# Fitting an antibody to a helix-turn-helix regulator

A histidine sits in a loop at one end of this site, on a helix-turn-helix transcriptional regulator from Actinomycetes. Nearby, a helix offers glutamates and an arginine to an antibody Fv.

Target: MTDQTREPAPRERRLPPRAAPNAGLPDWPHGTSDDPAAEKVRRLAVRLAEVMAERGLSARAAAKLAGIGIGTVQVIQHGDRWPDTRAVARLEVALDTALWPGHPPTD

Starting antibody: VH: QVQLKESGPGLVAPSQSLSITCTVSGFSLTKLVIHWVRQPPGKGLEWLGMMGPYEGTKYNSALKSRLSISKDNSKSQVFLKMNSLQTDDTAMYYCASPSPENKTAMHYWGQGTSVTVSS VL: DIVMTQSPSSLAMSVGQKVTMNCKSSQSVWNKYNNQYVLAWYQQKPGQSPKLLIYFASTRESGVPDRFIGSGSGTDFTLTISSVEAEDLADYFCQQSAEPPLTFGGGTKVEIK

Nothing here is measured: every structure and binding effect is a model's prediction. Numbering runs sequentially along each chain. Each design modifies the baseline, the best so far, and its changes carry forward only if it takes over that role.

## The aromatic contacts

Light Y33 lies against target R55, L57, L65 and L95, hydrogen bonding to R55 and the L95 backbone. How does Y to F at light position 33 affect the favourability of binding?

Result: It is predicted to go down, and no reliable pose emerges. Only the hydroxyl is missing, so that group seems to matter here.

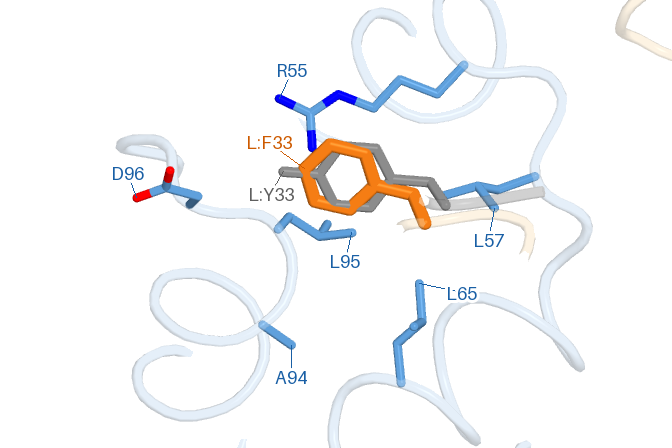
Light Y33F near target R55, L57, L65 and L95, with the old side chain gray, the new one orange and target residues blue. The close-ups each come from a single predicted structure, whose polar contacts are dashed; the description keeps to bonds found in a majority of the models.

Heavy Y54 touches target P29, H30, V46, A49 and E50, while heavy G56 bonds to E50 through its backbone. What affinity change is expected from Y to F at position 54 with G to T at position 56?

Result: A predicted increase, making a new baseline. F54 keeps all but the E50 contact, and T56 hydrogen bonds to E50. Phenylalanine plausibly suits this largely nonpolar patch, though either change could be responsible.

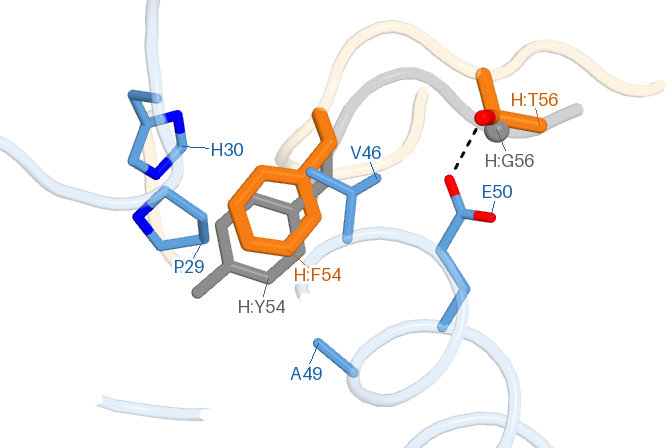
Heavy Y54F and G56T with target P29, H30, V46, A49 and E50.

Heavy F54 covers that patch, and light N31 grazes target R55. Are F to L at heavy position 54 and N to L at light position 31 worth keeping?

Result: No, predicted binding declines sharply, with no dependable pose. Leucine may cover the patch poorly, or position 31 may need polarity.

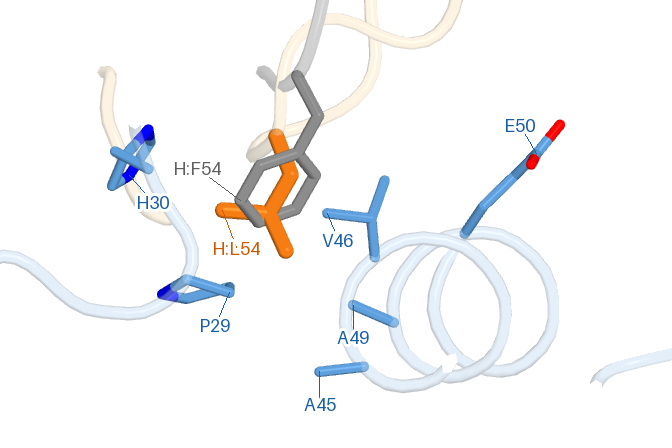
Heavy F54L near target P29, H30, V46 and A49.

Heavy P53 brushes target H30, and heavy T104 has no stable contact. With P to Q at position 53 and T to V at position 104, is binding tightened or loosened?

Result: Tightened, the model suggests, so this becomes the baseline. Q53 skims target H30 and A49, V104 skims G56, and light Y33 loses its bond to L95. These contacts do not explain the gain.

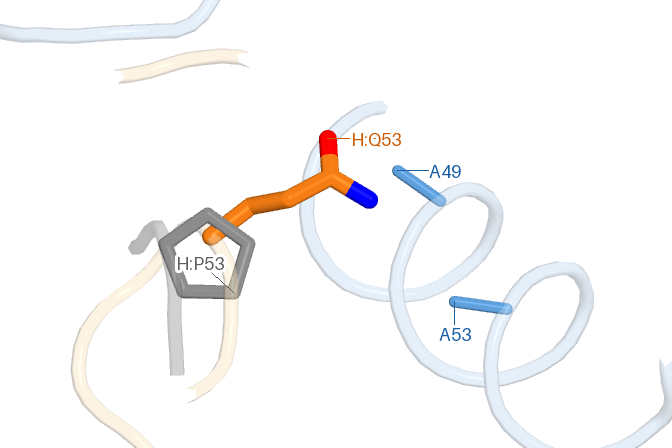
Heavy P53Q beside target A49 and A53.

Heavy F54 and light Y33 fill their patches, and heavy V104 grazes target G56. How does binding respond to F to E at heavy position 54, V to L at heavy 104 and Y to D at light 33?

Result: Its predicted favourability drops steeply, and the pose is uncertain. Putting acids where rings met nonpolar surface is a likely cause.

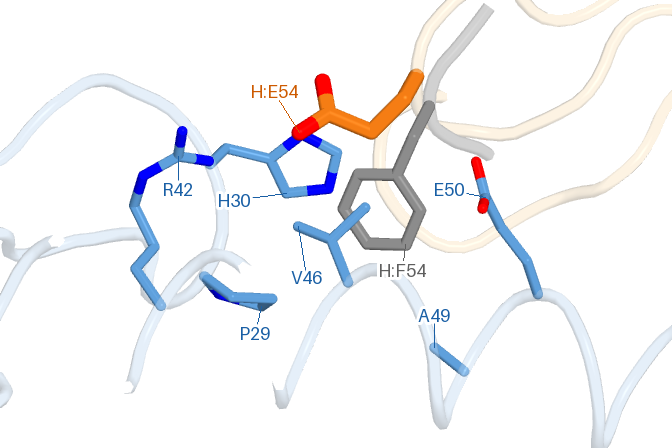
Heavy F54E, laid onto the earlier pose, near target P29, V46, A49 and E50.

## Around the target's R55 and G56

Light N31 hydrogen bonds to the backbone of target R55, light N34 to that of R55 and G56, and light F56 brushes G56. What affinity change is expected from N to E at position 31, N to D at 34 and F to L at 56?

Result: A large predicted decrease, without a trustworthy pose. Carboxylates cannot donate hydrogen bonds to backbone carbonyls as asparagine can, which may contribute.

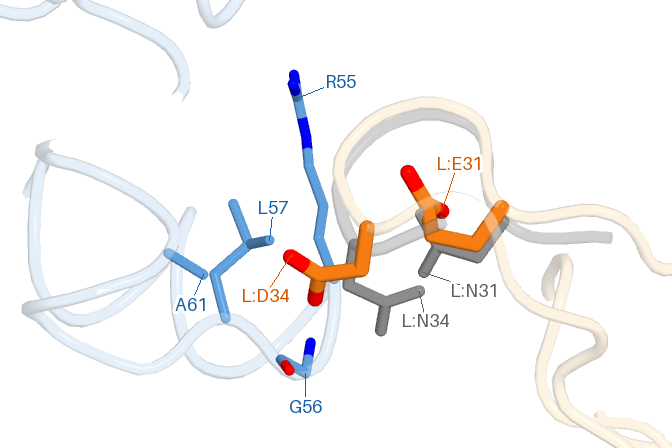
Light N34D and N31E near target R55, G56 and L57.

Neither heavy G52 nor heavy K103 touches the target consistently. Are G to L at position 52 and K to L at position 103 worth adopting?

Result: Yes, modelled binding improves, and both join the baseline. L52 rests against target E50 and E54, and L103 against G56. Both probably bury additional surface, since even glutamate has a nonpolar stem.

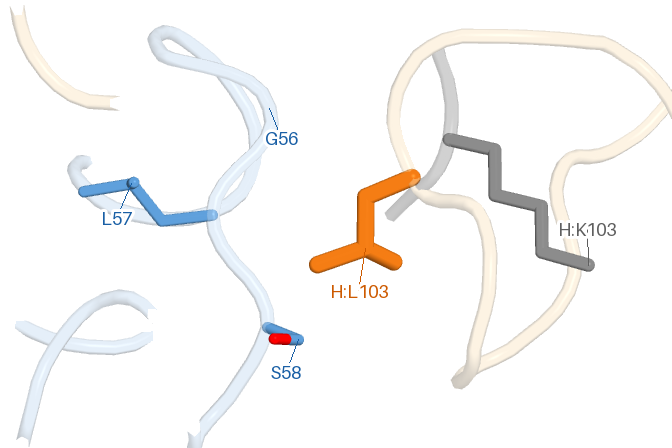
Heavy K103L with target G56, L57 and S58.

## Across the site

Heavy T30 touches target H30 and bonds to it through the backbone, heavy E55 grazes E50, and heavy L103 meets G56. Do T to P at position 30, E to Y at 55 and L to V at 103 tighten or loosen binding?

Result: They tighten it in the model, and the baseline advances. P30 keeps the packing without the bond, V103 also reaches target L57, and the Y55 and T56 backbones bond to E50. Removing an acid beside E50 may ease repulsion.

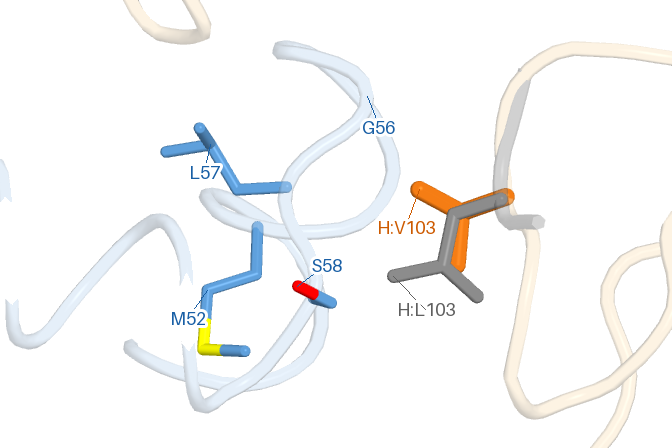
Heavy L103V among target M52, G56, L57 and S58.

Heavy P30 rests on target H30, while light Y33 bonds to R55 and contacts L57, L65 and L95. How do P to F at heavy position 30 and Y to L at light position 33 affect binding?

Result: Predicted favourability falls a long way. F30 adds target D27, but L33 loses L95 and the R55 bond. Heavy L52 also loses E54, and heavy F54 loses H30 and A49. Leucine may be too short to replace the tyrosine.

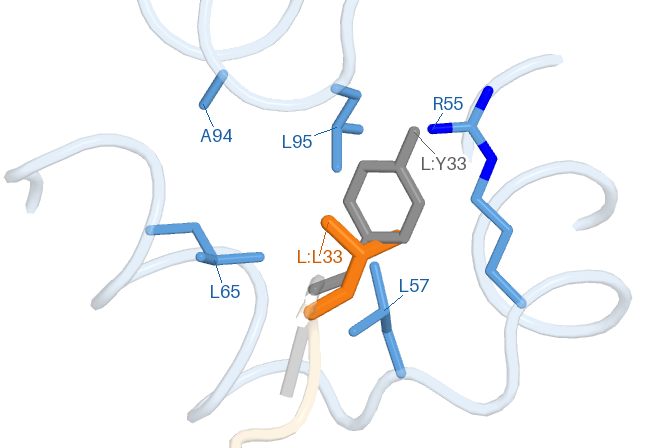
Light Y33L against target R55, L57, L65 and L95.

Heavy T56 holds target E50 through both backbone and side chain. What is the expected affinity change for T to N at position 56?

Result: A large computed decrease. N56 still touches and hydrogen bonds to E50, but the backbone bonds from positions 55 and 56 disappear. Threonine may help shape the loop around the glutamate.

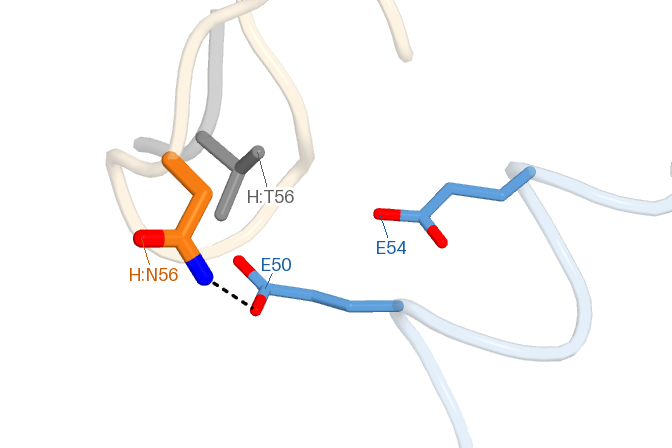
Heavy T56N beside target E50 and E54.

Heavy L52 leans on target E50 and E54, while light K32 has no regular partner. Are L to D at heavy position 52 and K to Y at light position 32 worth keeping?

Result: No, predicted binding is far weaker, with no settled pose. The neighbouring glutamates probably repel aspartate.

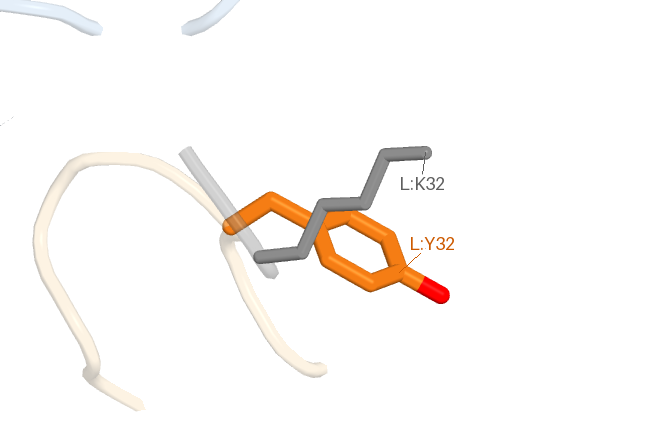
Light K32Y, laid onto the earlier pose, with no target residue close enough to draw.

Heavy Y55 and T56 bond to target E50, and light Y33 sits among R55 and the leucines. With Y to P at heavy position 55, T to Y at heavy 56 and Y to K at light 33, does binding tighten or loosen?

Result: It loosens greatly in the prediction, and no reliable pose appears. Proline has no backbone NH to offer E50, and lysine brings positive charge near R55. Any of the changes could be responsible.

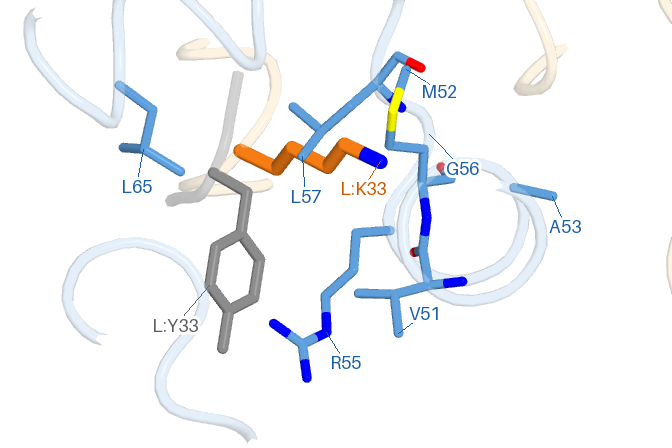
Light Y33K, laid onto the earlier pose, near target R55, L57 and L65.

## Heavy CDR3 and its neighbours

Heavy K58 forms a salt bridge with target E54, heavy V103 touches G56 and L57, and light N34 bonds to the G56 backbone. How do K to R at heavy position 58, V to S at heavy 103 and N to G at light 34 affect binding?

Result: Predicted favourability goes up, giving a new baseline. R58 keeps the bridge, S103 loses steady contact and G34 brushes target L57. Heavy M50 now meets E54 and heavy N102 meets A53 and G56, so smaller side chains may let the loops resettle. Light Y33 loses its R55 bond, suggesting that its hydrogen bonds are not essential in every design.

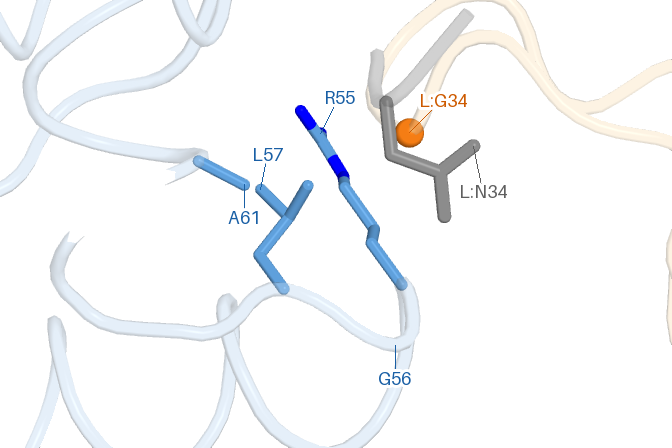
Light N34G near target R55, G56 and L57.

Heavy L52 contacts target E50 and E54, while heavy N102 touches A53 and G56 and bonds to the L57 backbone. What affinity change is expected from L to D at position 52 with N to F at position 102?

Result: A large predicted decrease, with the pose unresolved. Aspartate again faces acids, and phenylalanine lacks asparagine's hydrogen-bonding amide.

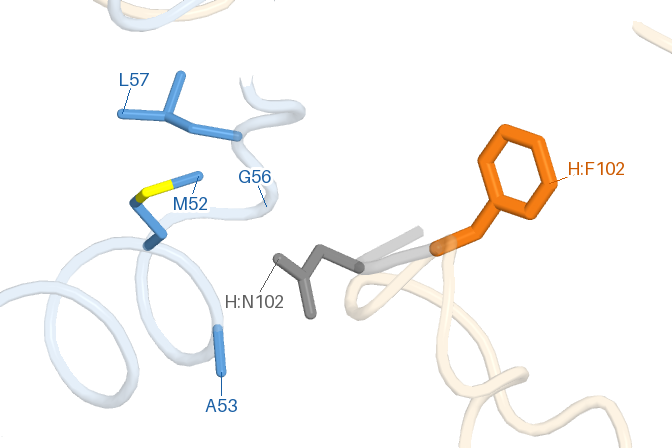
Heavy N102F, laid onto the earlier pose, near target M52, A53, G56 and L57.

## The histidine loop

Heavy P30 now only grazes target H30. Is P to W at position 30 worth adopting?

Result: Yes, predicted binding improves, and this becomes the baseline. W30 lies against target D27 and H30, and heavy framework N73 reaches H30 as F54 lets go of it. The broad ring probably covers the loop better, hinting that light L33 was the problem in the earlier F30 design.

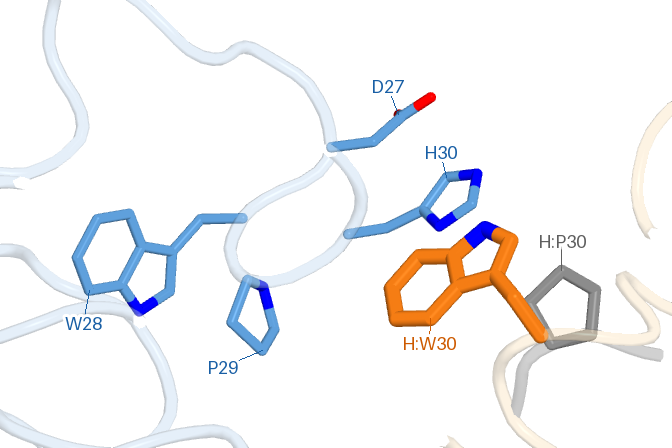
Heavy P30W with target D27, W28, P29 and H30.

## What this target wants

The W30 design is the overall best, with a confidently modelled interface and far better predicted binding than the start.

Final antibody: VH: QVQLKESGPGLVAPSQSLSITCTVSGFSLWKLVIHWVRQPPGKGLEWLGMMLQFYTTRYNSALKSRLSISKDNSKSQVFLKMNSLQTDDTAMYYCASPSPENSVAMHYWGQGTSVTVSS VL: DIVMTQSPSSLAMSVGQKVTMNCKSSQSVWNKYGNQYVLAWYQQKPGQSPKLLIYFASTRESGVPDRFIGSGSGTDFTLTISSVEAEDLADYFCQQSAEPPLTFGGGTKVEIK

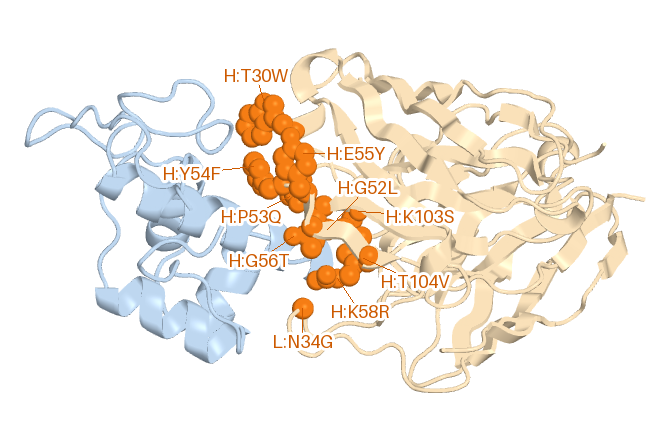
The final complex, with the target pale blue, the binder pale orange and side chains that differ from the start as orange spheres.

The predictions favor rings at three places: heavy W30 on target D27 and H30, heavy F54 on P29, V46 and A49, and light Y33 among R55, L57, L65 and L95. Every design replacing that tyrosine fares worse.

Around the target's glutamates, they favor backbone bonds to E50 from heavy positions 54 to 56, with threonine at 56, nonpolar packing from heavy L52, and a positive charge at heavy 58 for E54. Amides at heavy Q53, heavy N102 and light N31 bond to the target backbone.

The predictions argue against asparagine at heavy 56. Less certainly, because these come with other changes, they discourage acids at heavy 52 and 54 or light 31, 33 and 34, proline at heavy 55, and a bulky ring at heavy 102.